The target is diamine N-acetyltransferase from Paenibacillus sp. J2TS4.

Target sequence: MFLQIQLLEIDKTNWFDVTQLQISEENGRKFIVPIVYSLAESKYETHLCPLAIYNKKELIGFTMYGHDPDDGNYWIYVFMIDKRAQGQGFGRAALTHLVEHICNRHQVHKVVLGHKPENEKAMRLYESVGFADTGQRINGEIIRQLVRSR

Starting minibinder sequence: GRRTPAEVAAALFDFLEESFPEDPETLINMGAIAVQMRDDSDDPEERAAAEEIAERYAGRMSPAARAEFERKLRELRARAEERRRRQ

A model of the two together, with the target as the first chain:
């Protein structure tokens, strides 16, 4: 079985299902709040681009990226794969696809993100896709970047 | 930056109402999100705002929509309890 990752805009047909994605087992009570906040935030901050992540026709995750007005870089602010879709390589495939999407759509070669040091699962995922530690720390998060050579 | 969690939540429901034509399914789904936000939030202001929003949407539902709304709430609560039990 092979993966067919798609990034789709959030609209009337999928917004409710996107809000129902399960972020983690330990934080099941919190999964609604982060996605709801991301969607509302994107209405007021026009640089934010929320997207639903699909494998074929199955909703598997959510992301939000944007052209950061403070440093001019493209940042991935939110990246999550539904609990039921985890452990199947979807995270790596979706993140790789998202980086390509950002770079091709916006004609850039660098993508930035941050994560808490204790989030080892996220760290391993980001490293596996090619995000290298920049040495910067912002609000206790490790800042990583991926620079494509072309 | 200077918006409270309650203000951000309210903005989402304003966005949803503006973006999607009112129909029974959309009204039910908006009510369900408000109830989930109320139940899941650690912030008292957000909980109070979500409760008021949930009550407003429930009050706009026809009896048929209200019955479906309550069924959906039971279904969502059962899913949440199953997730906790599996941990």
């Amino acid at each position: 079985m092979f993966l067919q990752i798609q990034l789709l805009e959030i609209d009337k047909t999928n917004w409710f299902d996107v809000t129902q994605l399960q972020i983690s087992e330990e934080n099941g009570r919190k999964f609604i709040v982060p996605i709801v906040y991301s969607l509302a935030e994107s209405k007021y901050e026009t640089h934010l681009c929320p997207l639903a992540i699909y494998n074929k026709k199955e909703l598997i995750g959510f992301t939000m990226y944007g052209h950061d007005p403070d440093d001019g870089n493209y940042w991935i602010y939110v990246f999550m794969i539904d609990k039921r879709a985890q452990g199947q390589g979807f995270g790596r495939a979706a993140l790789t696809h998202l980086v390509e999407h950002i770079c091709n759509r916006h004609q850039v070669h660098k993508v930035v993100l941050g994560h808490k040091p204790e989030n080892e699962k996220a760290m391993r995922l980001y490293e596996s896709v090619g995000f290298a530690d920049t040495g910067q720390r912002i609000n206790g998060e490790i800042i990583r970047q991926l620079v494509r050579s072309r | 930056g200077r918006r409270t969690p309650a203000e951000v939540a309210a903005a989402l429901f304003d966005f949803l109402e503006e973006s999607f034509p009112e129909d029974p399914e959309t009204l039910i789904n908006m009510g369900a999100i408000a109830v989930q936000m109320r139940d899941d939030s650690d912030d008292p202001e957000e909980r109070a705002a979500a409760e008021e929003i949930a009550e407003r949407y429930a009050g706009r539902m026809s009896p048929a929509a209200r019955a479906e709304f309550e069924r959906k709430l039971r279904e969502l609560r059962a899913r949440a309890e199953e997730r906790r039990r599996r941990q």

All structures and binding effects here, however believable, were computed rather than measured.

## Design 1: Asn29Ile and Glu46Met

The binder's Asn29, in helix 2, lay against the target's Trp15 and Phe16, while Glu46, in helix 3, hydrogen-bonded to target Tyr37. Together, Asn29Ile and Glu46Met were predicted to diminish binding sharply. No reliable pose emerged. Both changes removed polar groups, but neither could be blamed individually.

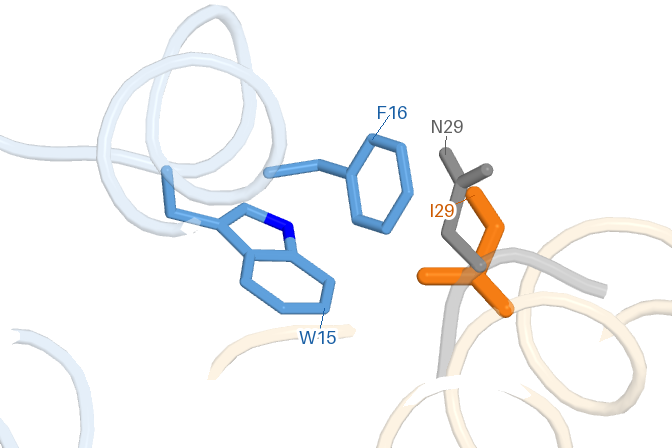
Asn29Ile beside Trp15 and Phe16, with the old side chain gray, the new one orange and target residues blue. In every panel, a dashed line is a polar contact in that particular model; the discussion ignores those that don't recur across predictions.

## Design 2: Phe15Tyr and Asn29Val

Phe15Tyr added a hydroxyl to a helix 1 ring touching target Lys43, and Asn29Val changed the contact with target Trp15 and Phe16. The design was far inferior by the score, and its placement was uncertain. Valine, like isoleucine, branches near the backbone and may fit poorly at position 29.

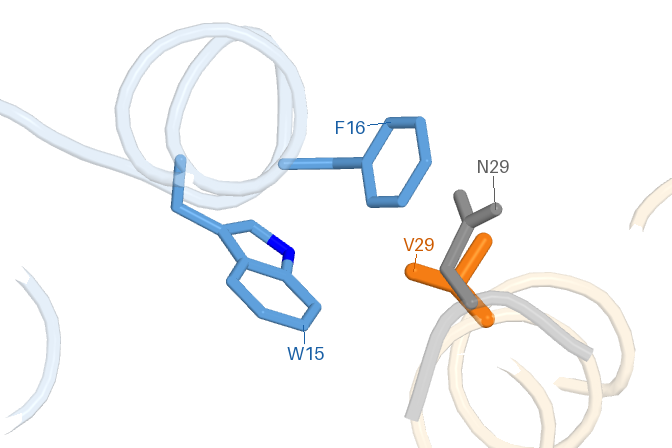
Asn29Val with target Trp15 and Phe16.

## Design 3: Leu16Lys and Glu18Arg

In helix 1, Leu16Lys replaced a contact with target Trp15, and Glu18Arg replaced a residue grazing target Lys43. Predicted binding diminished, and the model found no dependable pose. Lysine may have spoiled a hydrophobic contact, or arginine may have repelled Lys43.

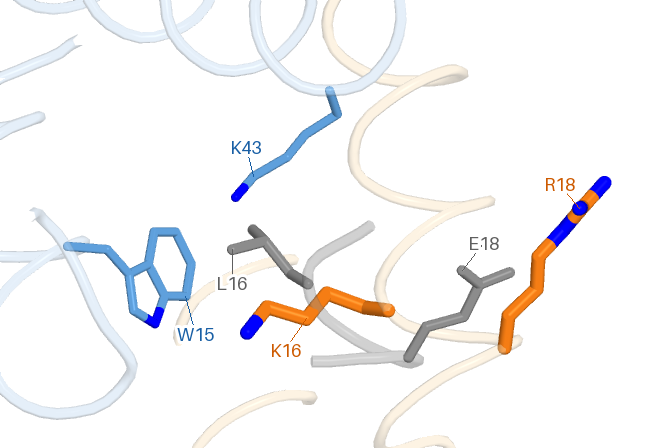
Leu16Lys and Glu18Arg with target Trp15 and Lys43.

## Design 4: Gln36Arg and Arg84Lys

The binder's Gln36 hydrogen-bonded to target Gln20, and its Arg84 sat near the similarly charged target Arg29. With Gln36Arg and Arg84Lys, the design was much inferior by the score and lacked a credible pose. Position 84 kept its charge, so losing glutamine's hydrogen bond seemed the likelier cause.

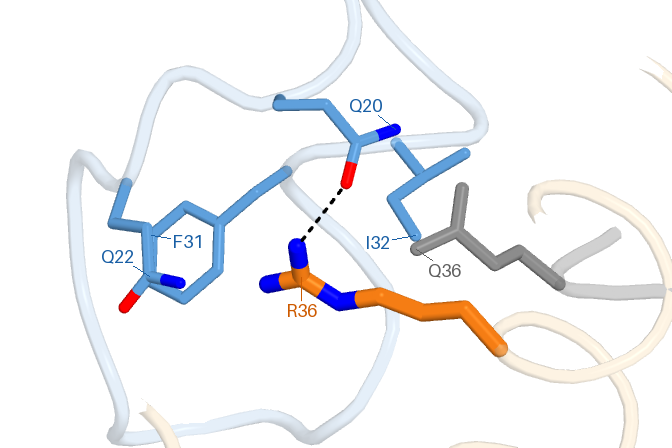
Gln36Arg among target Gln20, Gln22, Phe31 and Ile32.

## Design 5: Arg83Leu

Arg83Leu removed a charge from helix 4, where the arginine rested on target Gln22. Predicted binding was essentially unchanged, and the parent sequence stayed. Leucine also touched Gln22, suggesting that this contact did not need a charge.

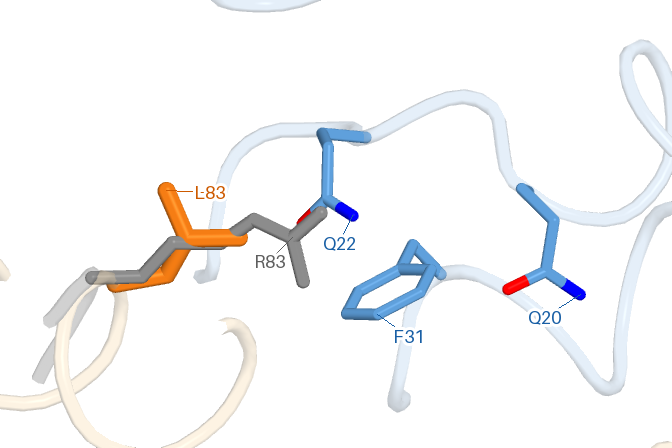
Arg83Leu near target Gln20, Gln22 and Phe31.

## Design 6: Asn29Trp

Asn29Trp put a bulky ring where asparagine had met target Trp15 and Phe16. This single change was predicted to diminish binding greatly, leaving no trustworthy pose. All three hydrophobic replacements had now fared badly, so the site may need asparagine's compact, polar shape despite its aromatic neighbors.

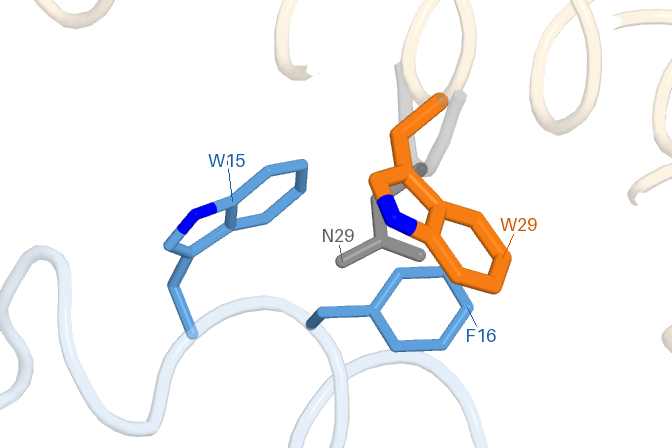
Asn29Trp against target Trp15 and Phe16.

## Design 7: Leu12Arg and Phe15Tyr

Leu12Arg changed a helix 1 residue touching target Val36 and Ala40, while Phe15Tyr changed the ring beside target Lys43. The pair was predicted to boost binding, and this design became the parent sequence.

The binder shifted, bringing Arg12 against target Tyr37 and Tyr15 against target Ala40 and Tyr44. The new seating may have helped, though neither change was isolated. Tyrosine's presence here also pointed to Asn29Val as the trouble in design 2.

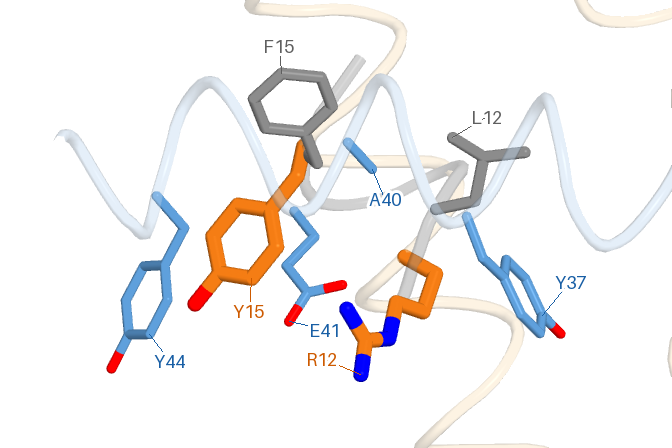
Leu12Arg and Phe15Tyr near target Tyr37, Ala40 and Tyr44, with the old binder laid onto the new pose.

## Design 8: Ile33Val and Gln36Lys

In helix 2, Ile33 touched target Trp15, Phe16, Thr19 and Val36, while Gln36 bonded to target Gln20 and touched Ile32. Ile33Val with Gln36Lys proved far inferior by the score. No convincing pose was found. Valine may have left a gap, and lysine, like arginine earlier, may have been a poor substitute for glutamine's amide.

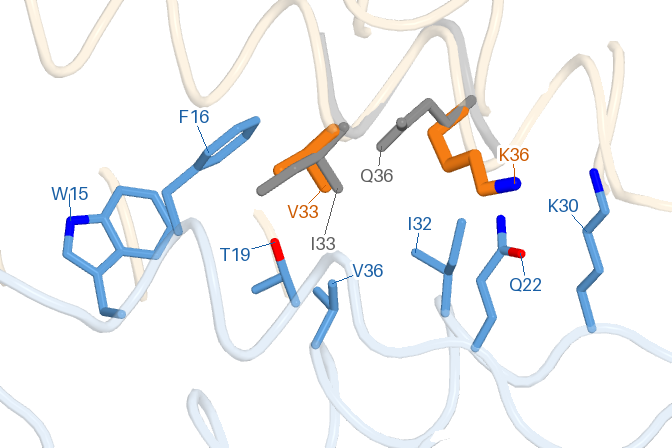
Ile33Val and Gln36Lys laid onto the earlier pose, near target Trp15, Phe16, Thr19, Ile32 and Val36.

## Design 9: Tyr15Glu and Lys72Ile

Tyr15Glu removed the ring lying on target Ala40 and Tyr44, and Lys72Ile altered a helix 4 contact with target Phe16. A steep drop in binding was predicted, with the binder's position unresolved. Glutamate would replace a broad packing surface poorly, though isoleucine could also have contributed.

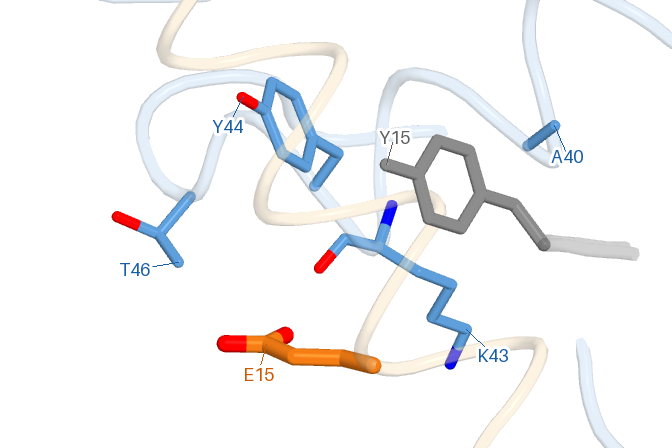
Tyr15Glu laid onto the earlier pose, near target Ala40, Lys43 and Tyr44.

## Design 10: Arg12Ala and Arg83Phe

Arg12Ala shortened a side chain touching target Tyr37. Arg83Phe replaced one that hydrogen-bonded to target Gln22 but sat near the positive target Arg84. The result was far superior by the score, and both changes entered the parent sequence.

Ala12 still touched Tyr37, which gained contacts with the binder's Val8 and Met37 and a hydrogen bond from Glu46. Phe83 lay against target Gln22 and Lys83. Closer seating of helix 1 and relief of charge repulsion were both plausible explanations.

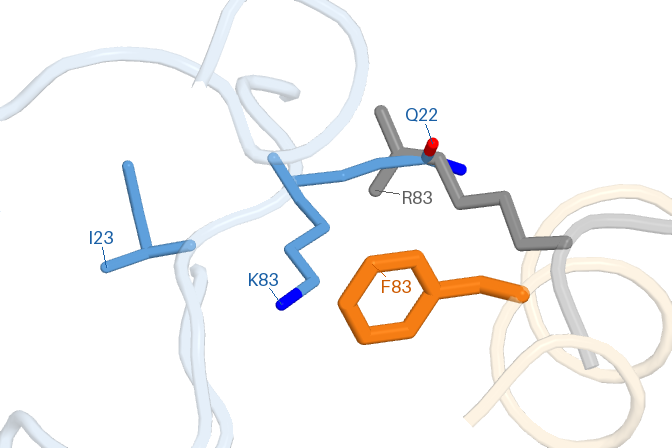
Arg83Phe near target Gln22, Ile23 and Lys83, with the old binder laid onto the new pose.

## Design 11: Ser19Asp and Phe20Lys

The binder's Ser19 just brushed target Lys43, and the loop residue Phe20 nestled against target Asp11, Lys12 and Trp15. Ser19Asp and Phe20Lys were predicted to diminish binding severely. Neither new residue held a consistent target contact, and losing the aromatic ring probably mattered most.

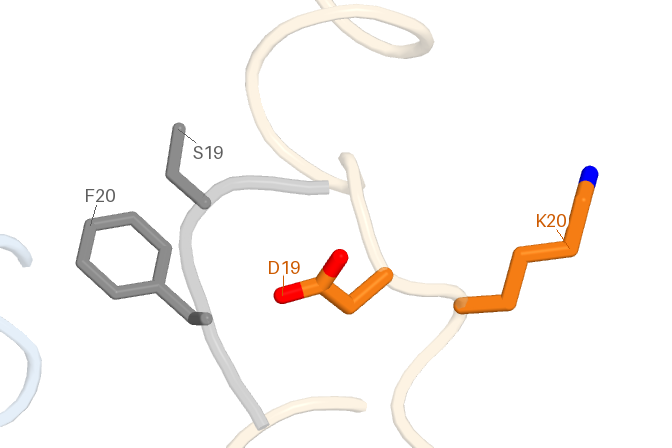
Ser19Asp and Phe20Lys, with the old binder laid onto the new pose and no target residue close enough to draw.

## Design 12: Ile33Leu

Ile33Leu moved the branch point of a side chain touching target Trp15, Phe16, Thr19 and Val36. The change was predicted to boost binding and was carried forward.

Leu33 kept only the Thr19 and Val36 contacts, but the binder's Ala12 and Leu16 now reached Val36 too. Leucine's shape may have let both helices settle around that valine, and it generally suits helices better than isoleucine.

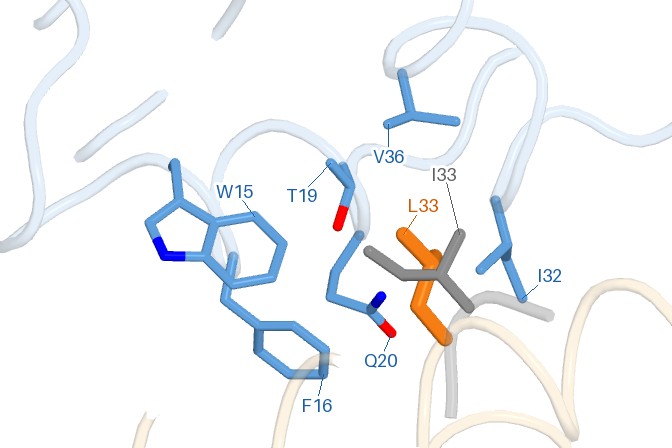
Ile33Leu among target Trp15, Phe16, Thr19 and Val36.

## Design 13: Ala12Leu and Phe83Lys

Ala12Leu restored the starting residue where alanine touched target Val36 and Tyr37, and Phe83Lys replaced the ring against target Gln22 and Lys83. By the score, this was far inferior to the parent sequence.

Leu12 met Val36 and Ala40 but not Tyr37, while the new lysine only skimmed target Gln22 and Phe31. Crowding at position 12 or the added positive charge could have been responsible.

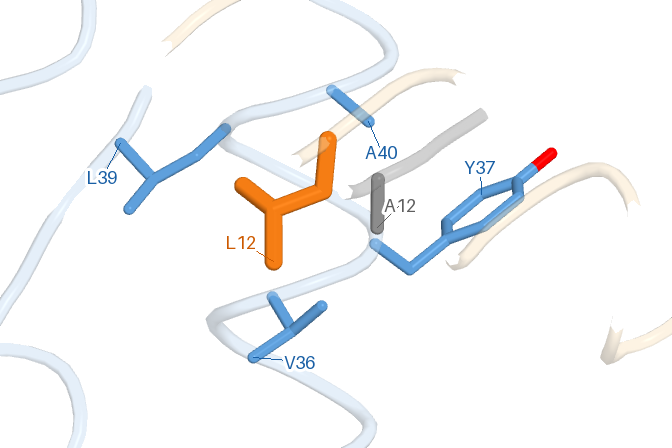
Ala12Leu beside target Val36, Tyr37, Leu39 and Ala40.

## Design 14: Ala12Leu

Ala12Leu was then tried alone, again replacing the alanine against target Val36 and Tyr37. It was predicted to diminish binding strongly.

Leucine kept only Val36, and three other binder contacts disappeared: Tyr15 with Ala40, Leu16 with Val36, and Met37 with Tyr37. The larger side chain likely propped the helices apart, which could also account for design 13.

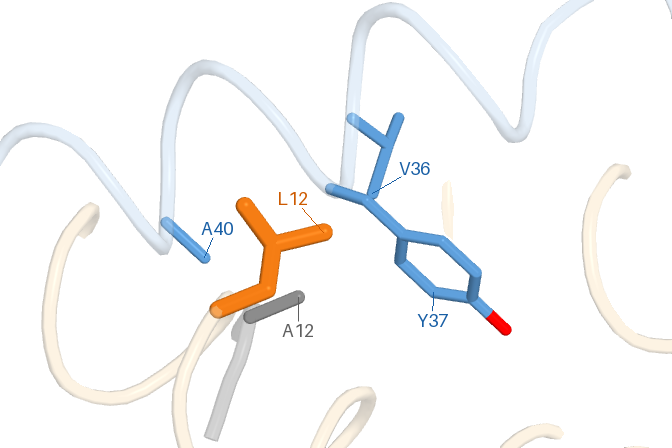
Ala12Leu with target Val36, Tyr37 and Ala40.

## Design 15: Ala9Val and Phe20Glu

Ala9Val enlarged a helix 1 residue at the edge of target Tyr37, and Phe20Glu replaced the ring on target Asp11, Lys12 and Trp15. The design came out far inferior by the score.

Val9 reached Tyr37 as Ala12 lost it, and Glu20 found no lasting partner. Both charges had now fared badly at position 20, suggesting a need for the ring, although neither was tested alone.

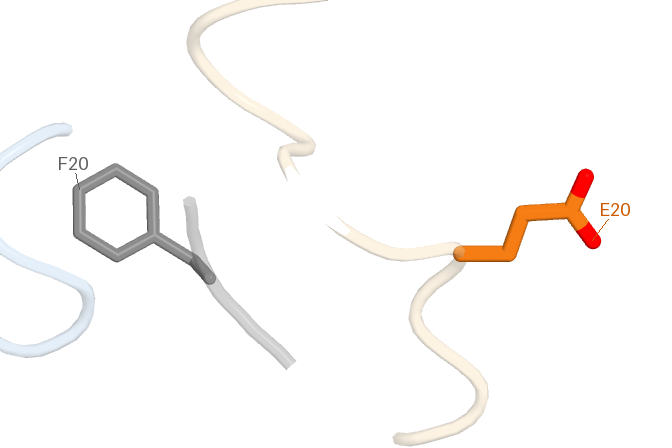
Phe20Glu, with the old binder laid onto the new pose and no target residue near enough to show.

## Design 16: Val8Ile and Met37Gly

Val8Ile enlarged a helix 1 contact with target Tyr37, while Met37Gly removed a helix 2 side chain touching target Val33 and Tyr37. Predicted binding diminished markedly.

Ile8 retained Tyr37, but Ala12 lost it, and Gly37 hardly reached target Phe31 and Ile32. Glycine probably left a cavity and loosened the helix, though isoleucine's share was unknown.

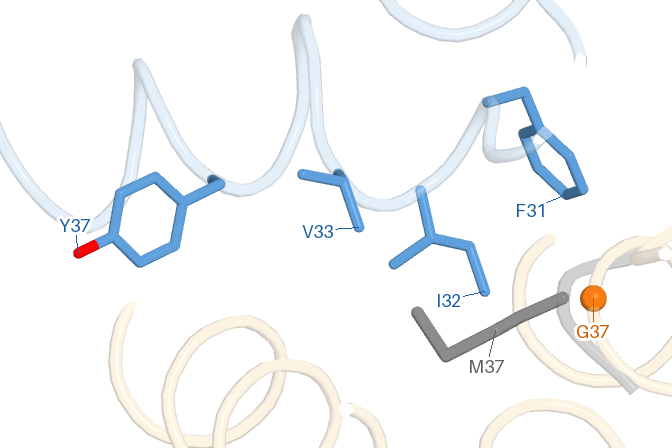
Met37Gly near target Phe31, Ile32, Val33 and Tyr37.

## What the predictions favor

Design 12 was the best overall, far superior to the start by the score and with a confidently modelled interface. It carried Leu12Ala, Phe15Tyr, Ile33Leu and Arg83Phe.

Final sequence: GRRTPAEVAAAAFDYLEESFPEDPETLINMGALAVQMRDDSDDPEERAAAEEIAERYAGRMSPAARAEFERKLRELRARAEEFRRRQ

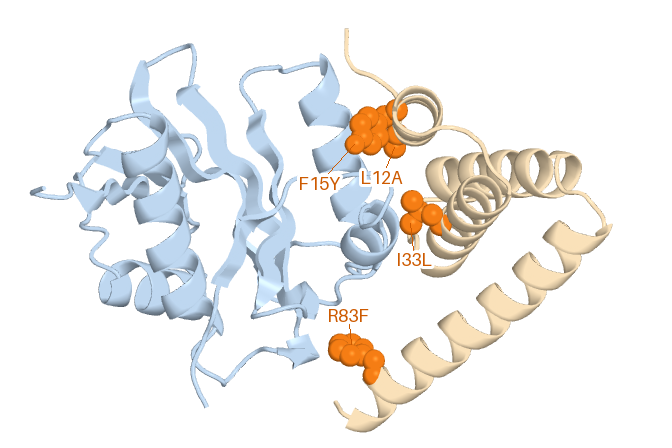
The final complex, with the target pale blue, the binder pale orange and the changed side chains as orange spheres.

The predictions favored close hydrophobic packing around target Val36 and Tyr37, supplied by the binder's Val8, Ala12, Leu16, Leu33 and Met37. Single changes supported alanine over leucine at position 12 and leucine over isoleucine at 33.

Aromatic binder residues suited the surrounding sites: Tyr15 on target Leu39, Ala40 and Lys43, Phe20 on target Asp11, Lys12 and Trp15, and Phe83 on target Gln22 and Lys83. Polar binder residues mattered too, with Asn29 beside target Trp15 and Phe16 and Gln36 bonding to target Gln20. The binder's Glu18 and Glu46 formed salt bridges with target Lys43 and Arg29, respectively.

The clearest things to avoid were leucine at binder position 12 and hydrophobic replacements for Asn29. On the weaker evidence of paired changes, the predictions also disfavored charges at positions 15, 16, 20 and 36, and glycine at 37.